# Minibinder variants against the phosphocarrier protein HPr

The target is the phosphocarrier protein HPr from Bacillota.

Target sequence: MIEKTIVIQLASGLHARPASDFVQLANKFKAEIYLQKGEKHVNAKSILSLLALAATKGSSVTLQCNGEDESLAVEMLSEFLNKQEDGERP

Starting binder sequence: SKMALILRLAFELIADARELLEAVQKSKRYPKEIRRLRKEVEKIEREAKEREARLSKPVTAEEIERFAADMDSRLLSAFTSLAAIVKAIQ

A model of the two together, with the target as the first chain:
């Protein structure tokens, strides 16, 4: 298991479109993936659970990945959370 | 209530999906797939509205979990397909 604490840089946080993109990425890994904010601990592979976390820009979240591809999962998911929202939105 | 929260989050995702569908429809590309996705989102919304109409009645934890899992799976699938179309249109 690997844990990493990230301060979310996404302009919209983990809401709407960024949340769905994050969950889609998370579901590509075999590892179990969780996000924690404060006392809330949610399955990152569930879009409804992720929205319930209500993580905004500047929120400190702990990414927890456990499984055979945990190292790649931590790398790619933390990189996602460190990105600014891009300008491809319609 | 827990069911009410799930419904609020589901309606947020439904609204986002409808917005994406309108945006990709303007490209005039992939009309058959877009029609299929629109019909699926409409069905999801009808089922969510039907469940919302019964919020005043008792619901078991098992019913809540089953509904949440169904909404999660179907909404994530719709967004995965929409994301693929958005990439293809770029």
């Amino acid at each position: 298991m690997i844990e990493k604490t990230i301060v979310i840089q996404l302009a919209s946080g983990l809401h709407a479109r960024p949340a769905s993109d994050f969950v889609q990425l998370a579901n590509k890994f075999k590892a179990e993936i969780y996000l924690q904010k404060g006392e809330k601990h949610v399955n990152a592979k569930s879009i409804l659970s992720l929205l319930a976390l209500a993580a905004t820009k500047g929120s400190s979240v702990t990414l927890q990945c456990n499984g055979e591809d945990e190292s790649l999962a931590v790398e790619m998911l933390s990189e996602f959370l460190n990105k600014q929202e891009d300008g491809e939105r319609p | 209530s827990k069911m009410a929260l799930i419904l609020r989050l589901a309606f947020e995702l439904i609204a986002d999906a409808r917005e994406l569908l309108e945006a990709v429809q303007k490209s005039k590309r992939y009309p058959k797939e877009i029609r299929r996705l629109r019909k699926e989102v409409e069905k999801i919304e009808r089922e969510a509205k039907e469940r919302e109409a019964r919020l005043s009645k008792p619901v078991t934890a098992e019913e809540i979990e089953r509904f949440a899992a169904d909404m999660d799976s179907r909404l994530l699938s719709a967004f995965t397909s929409l994301a693929a179309i958005v990439k293809a249109i770029q």

Nothing here was measured: every structure and outcome comes from a model that predicts protein structure.

## The surface from target Ser46 to Ala52

Leu9Val in the binder ranks far lower than the starting design, which remains the running best. Leu9 sits on helix 1 and rests against the nonpolar side chains of target Leu51 and Ala52. Valine is also nonpolar, but it is shorter and branches next to the backbone, so it may fit this patch less well. The variant cannot be placed reliably on the target, leaving its contacts unknown.

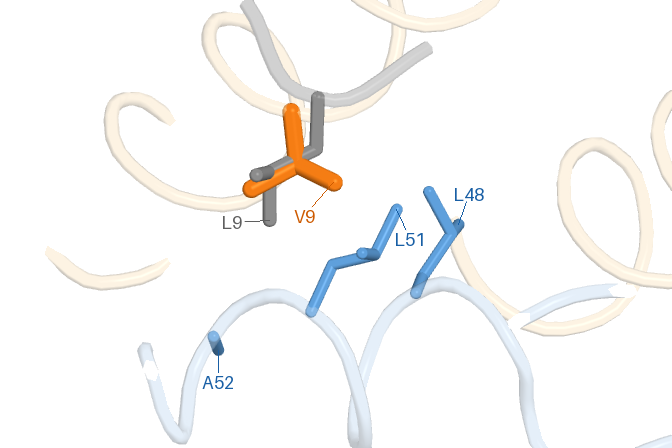
Binder Leu9Val near target Leu48, Leu51 and Ala52, with the old side chain in gray, the new one in orange and target residues in blue. In every panel, a dashed line is a polar contact in that particular model; the text goes by what most predictions agree on, which may be fewer bonds.

With Asp72Ser, on binder helix 3, the modelled interaction gets much weaker. Asp72 lies against target Ser46 and Leu48 and hydrogen bonds to Ser46 and to the backbone of Ile47 and Leu48. Those last residues begin a helix, where exposed backbone NH groups generally suit a negative carboxylate. Serine lacks both the charge and the reach, which may be why no dependable binding arrangement emerges.

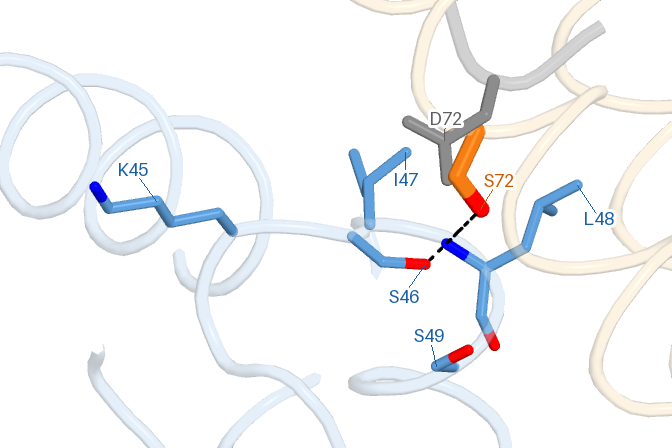
Binder Asp72Ser beside the target stretch from Lys45 to Ser49.

Leu9Trp underperforms the running best in silico by a wide margin. Tryptophan offers more nonpolar surface than leucine, but its broad, rigid ring may be hard to accommodate against target Leu51 and Ala52. The modelled complex is too uncertain to confirm any crowding.

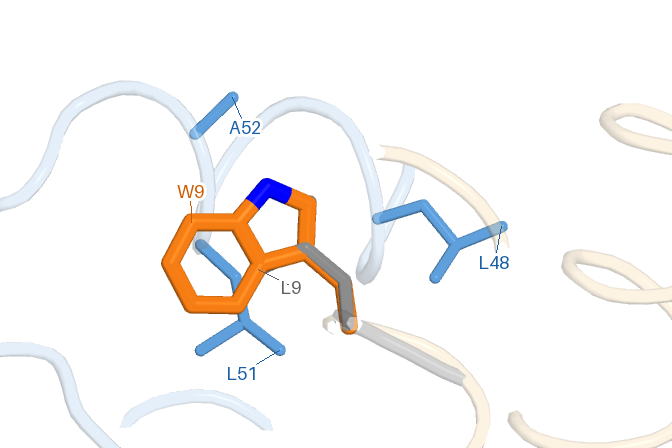
The Leu9Trp variant laid onto the earlier design's pose, with target Leu48, Leu51 and Ala52.

Leu9Ala is a poorer predicted binder than the running best. A lone methyl group probably cannot cover target Leu51 and Ala52 as leucine does, although the variant's position on the target is unresolved. The drop is smaller than with valine, so side-chain length alone does not explain the ranking.

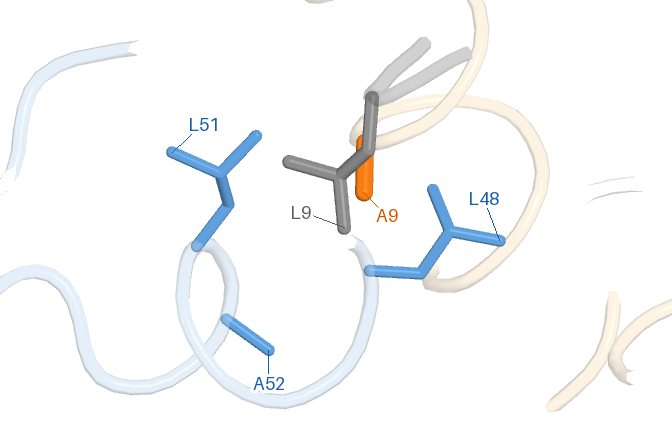
Binder Leu9Ala, shown with target Leu48, Leu51 and Ala52.

## Binder helix 3 at target Gln24

Ala83Thr outperforms the starting design in silico and becomes the running best. Ala83, on binder helix 3, only grazes target Gln24, whereas threonine forms a hydrogen bond with it. Offering a hydroxyl to this polar residue is the likely source of the gain. Thr83 is carried forward.

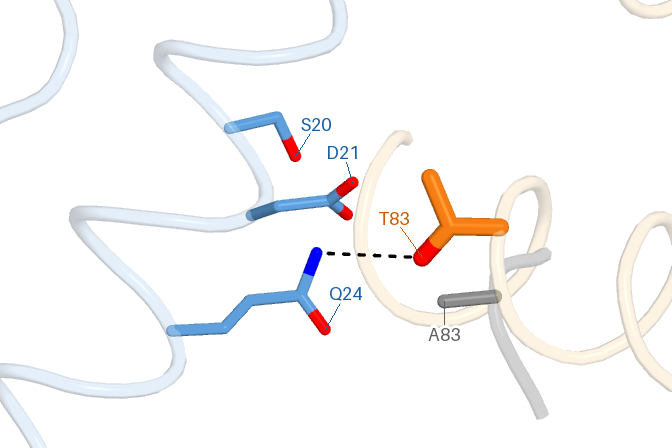
Binder Ala83Thr opposite target Ser20, Asp21 and Gln24.

## Binder helix 1 at target Leu51 and Ala52

Leu9Lys ranks far below the new running best. Lysine still lies against target Leu51 and Ala52, but it brings a charge to a nonpolar patch, which is probably unfavorable. Contacts also shift on binder helix 3: Phe79 meets target Ala16, and the hydrogen bond to target Gln24 passes from Thr83 to Thr80.

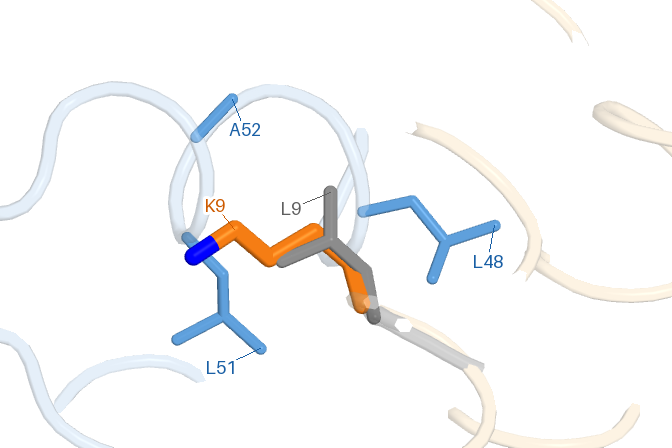
Binder Leu9Lys next to target Leu48, Leu51 and Ala52.

Leu9Val, now in the design containing Thr83, makes the modelled interaction much weaker. Valine keeps the contact with target Ala52 but touches Leu48 in place of Leu51. Finding another nonpolar neighbor apparently does not make up for the loss of leucine's fit.

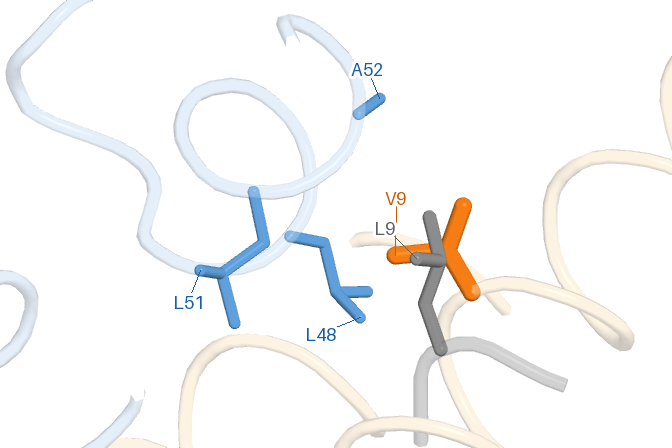
Binder Leu9Val alongside target Leu48, Leu51 and Ala52.

## Binder helix 1 at target Arg17

Leu20Tyr gives a better predicted binder, and the running best now carries both Tyr20 and Thr83. Leu20, on binder helix 1, contacts target Arg17. Tyrosine keeps that contact and extends to target Pro90. Aromatic rings often sit well against proline, so the added reach may account for the gain.

Other changes look less helpful. Binder Leu76 loses contact with target Ile47, binder Thr80 loses contact with target Gln24, and binder Lys87 comes near the likewise positive target Lys28.

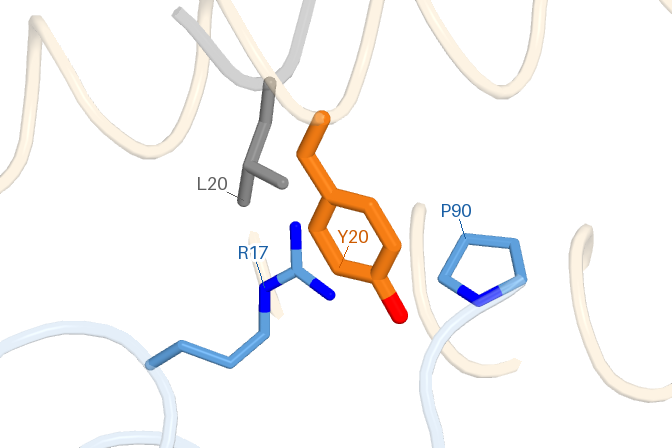
Binder Leu20Tyr with target Arg17 and Pro90.

## Binder helices 1 and 3 around target Leu48

Ala10Tyr underperforms heavily in silico. Ala10, on binder helix 1, makes only a glancing contact with target Leu48. A tyrosine ring may need more room than this position offers, but the variant yields no trustworthy complex in which to check that.

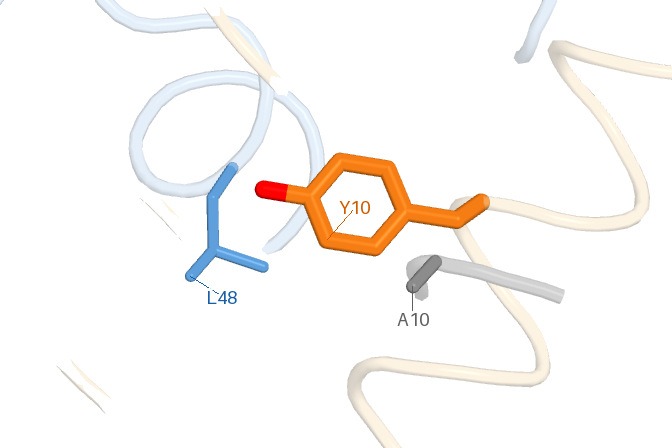
Binder Ala10Tyr near target Leu48.

Asp72Met is a far poorer predicted binder than the running best. Methionine is largely nonpolar and cannot reproduce aspartate's hydrogen bonds to target Ser46 and the backbone of Ile47 and Leu48. Leaving those groups without a partner is a plausible cause, though how this variant sits on the target is unclear.

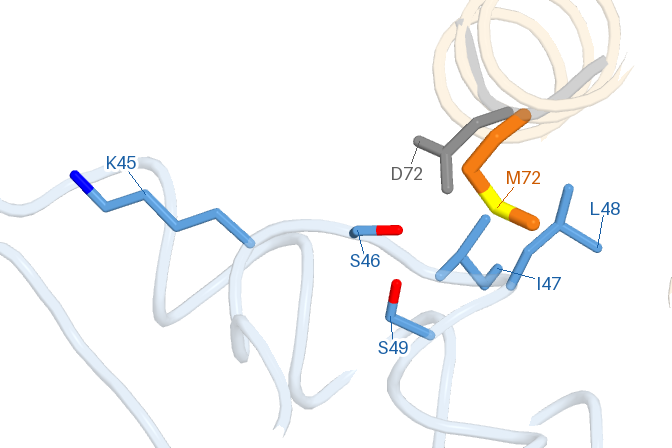
The Asp72Met variant laid onto the earlier design's pose, with target Lys45 through Ser49.

With Tyr20 and Thr83 both present, Leu9Val again ranks far lower. This time valine touches target Leu48 and Leu51 and gives up Ala52. In neither complex where its contacts can be read does it span Leu51 and Ala52 together, which suggests that leucine's shape matters as well as its nonpolar character.

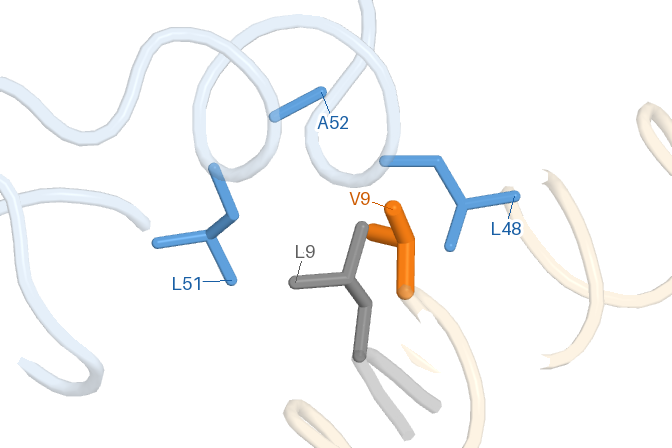
Binder Leu9Val facing target Leu48, Leu51 and Ala52.

## Binder positions outside the contact surface

Glu47Ala ranks about level with the running best and is not kept. The position is on binder helix 2, and neither glutamate nor alanine makes a lasting contact with the target. That fits the lack of a clear effect from removing the charge.

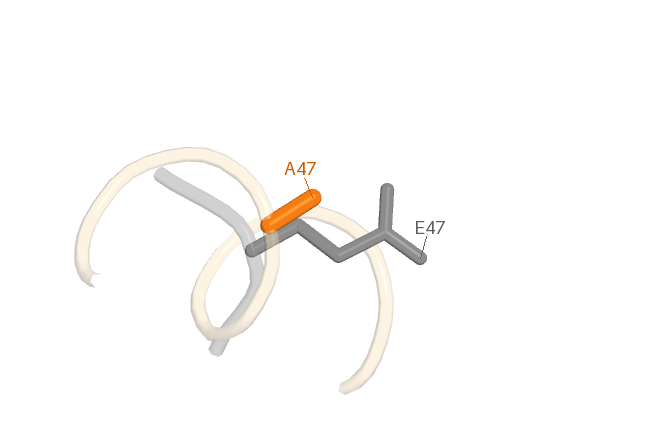
Binder Glu47Ala, with no target residue close enough to be drawn.

The modelled interaction gets weaker with Ala17Met, on binder helix 1. Neither side chain engages the target consistently. Binder Lys87 is no longer close to target Lys28, which should if anything ease repulsion, so the contacts do not explain this result.

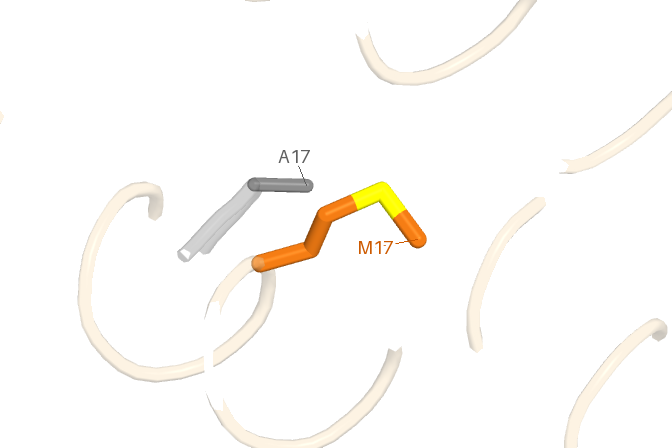
Binder Ala17Met, which has no target residue near enough to show.

## Binder helix 3 at target Ser46 to Ser49

Ala68Met leaves the modelled interaction essentially unchanged, and the running best keeps alanine. Ala68, on binder helix 3, just brushes target Leu48, while methionine settles against both Leu48 and Ser49. Binder Lys87 also parts from target Lys28. Covering more of the target here brings no evident benefit.

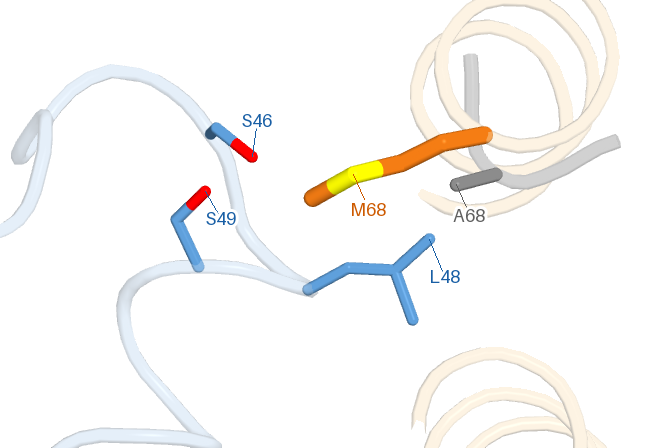
Binder Ala68Met beside target Ser46, Leu48 and Ser49.

Asp72Thr falls far below the running best in the ranking. Like serine, threonine offers a short, neutral hydroxyl, probably a poor replacement for a carboxylate that links target Ser46 with the adjoining backbone. The prediction is too uncertain to assign contacts to Thr72.

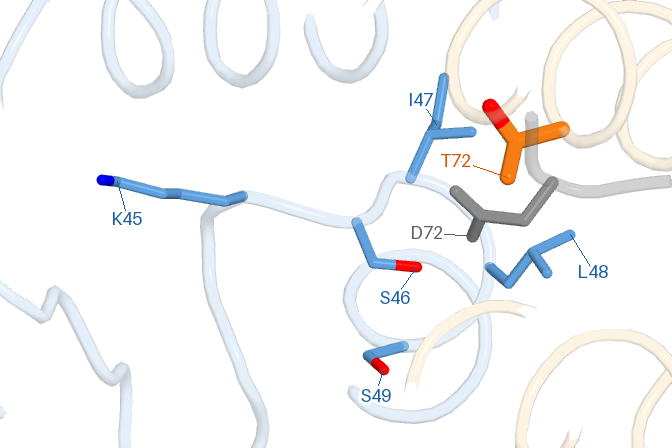
Binder Asp72Thr with target residues Lys45 through Ser49.

Asp72Asn greatly underperforms in silico. Asparagine has nearly the shape of aspartate, stays against target Ser46 and Leu48, and retains the hydrogen bonds to Ser46 and the Ile47 backbone. It loses the bond to the Leu48 backbone, and elsewhere binder Lys87 is no longer near target Lys28.

Exchanging a carboxylate oxygen for an amide NH2 removes both an acceptor and the negative charge. So large an effect from so similar a side chain suggests that the site depends on one or both of these features.

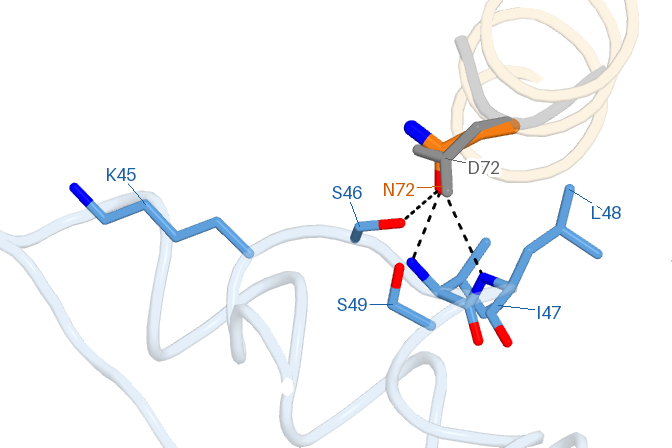
Binder Asp72Asn at the target segment spanning Lys45 to Ser49.

## Binder helix 1 at target Arg17, Arg89 and Pro90

Asp16Tyr ranks higher and becomes the running best, adding Tyr16 to Tyr20 and Thr83. Asp16, on binder helix 1, touches target Ala16 and Arg17 and forms a salt bridge with the arginine. Tyrosine gives up the salt bridge but keeps both neighbors, and it also rests against target Pro90 and hydrogen bonds to its backbone.

Binder Tyr20 loses its own contact with Pro90, while binder Phe79 gains one with target Ile47. The new ring and hydroxyl, together with these shifts, appear to be worth more than the lost charge pair.

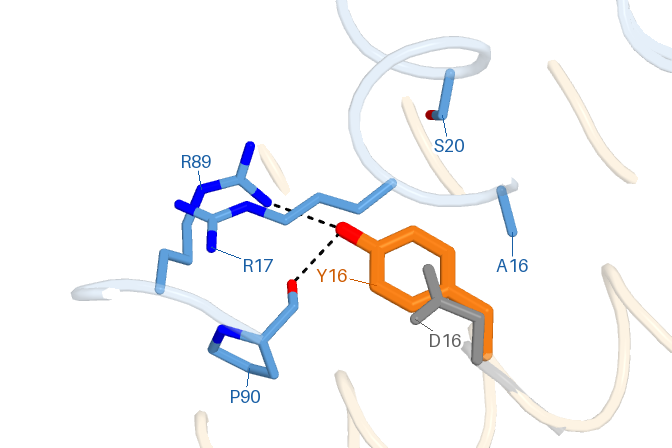
Binder Asp16Tyr among target Ala16, Arg17, Ser20, Arg89 and Pro90.

Ala23Ser performs about the same as the running best in silico and is not carried forward. Either small side chain at this helix 1 position touches target Pro90. The serine hydroxyl gains no hydrogen bond to the target, which may be why it makes little difference.

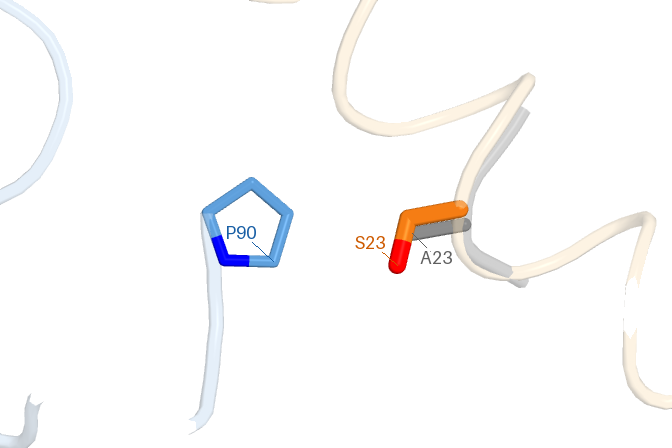
Binder Ala23Ser next to target Pro90.

Tyr20Gly makes a poorer predicted binder, so Tyr20 stays. In the running best, this tyrosine hydrogen bonds to target Arg89, whereas glycine has no persistent contact with the target. The lost bond is a likely cause, and glycine's tendency to destabilize helices may contribute.

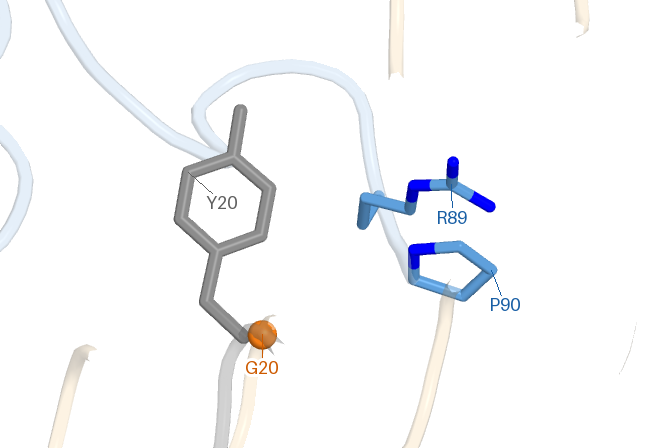
Binder Tyr20Gly with target Arg89 and Pro90.

## The interface as a whole

The best design overall combines Asp16Tyr, Leu20Tyr and Ala83Thr. It ranks far higher than the starting design, and its interface is predicted with confidence.

Final binder sequence: SKMALILRLAFELIAYAREYLEAVQKSKRYPKEIRRLRKEVEKIEREAKEREARLSKPVTAEEIERFAADMDSRLLSAFTSLTAIVKAIQ

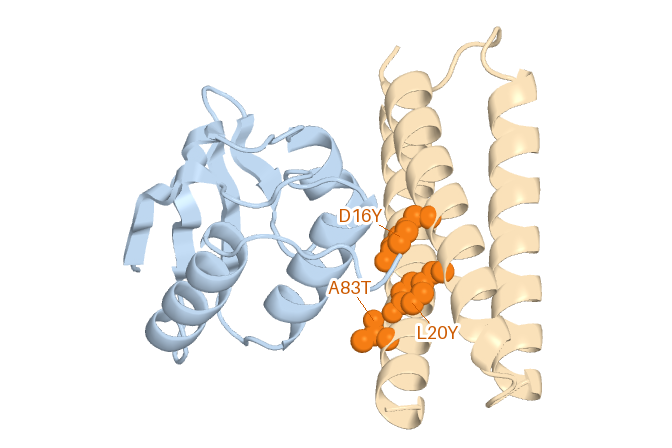
The whole final complex, with the target in pale blue, the binder in pale orange and the side chains that differ from the start as orange spheres.

The predictions favor a binder anchored by Leu9 and Asp72. Position 9 calls for a nonpolar side chain of leucine's size and shape across target Leu51 and Ala52, since alanine, valine, tryptophan and lysine all rank lower. Position 72 calls for aspartate's carboxylate at target Ser46 and the backbone of Ile47 and Leu48, where even asparagine falls far short.

Around these anchors, the predictions favor side chains that add hydrogen bonds: Tyr16 to the backbone of target Pro90, Tyr20 to target Arg89 and Thr83 to target Gln24. Tyr16 also lies against target Ala16, Arg17 and Pro90. Further contact comes from binder Leu13 on target Ala16, Ile47, Leu48 and Leu51, binder Leu76 on target Val23, and binder Phe79 on target Ser20 and Ile47, though no variant tests these positions.

In the models, the binder tolerates Ala23Ser, Glu47Ala and Ala68Met without clear gain. The predictions argue against replacing Leu9 or Asp72, putting tyrosine at position 10 or methionine at position 17, and cutting Tyr20 back to glycine.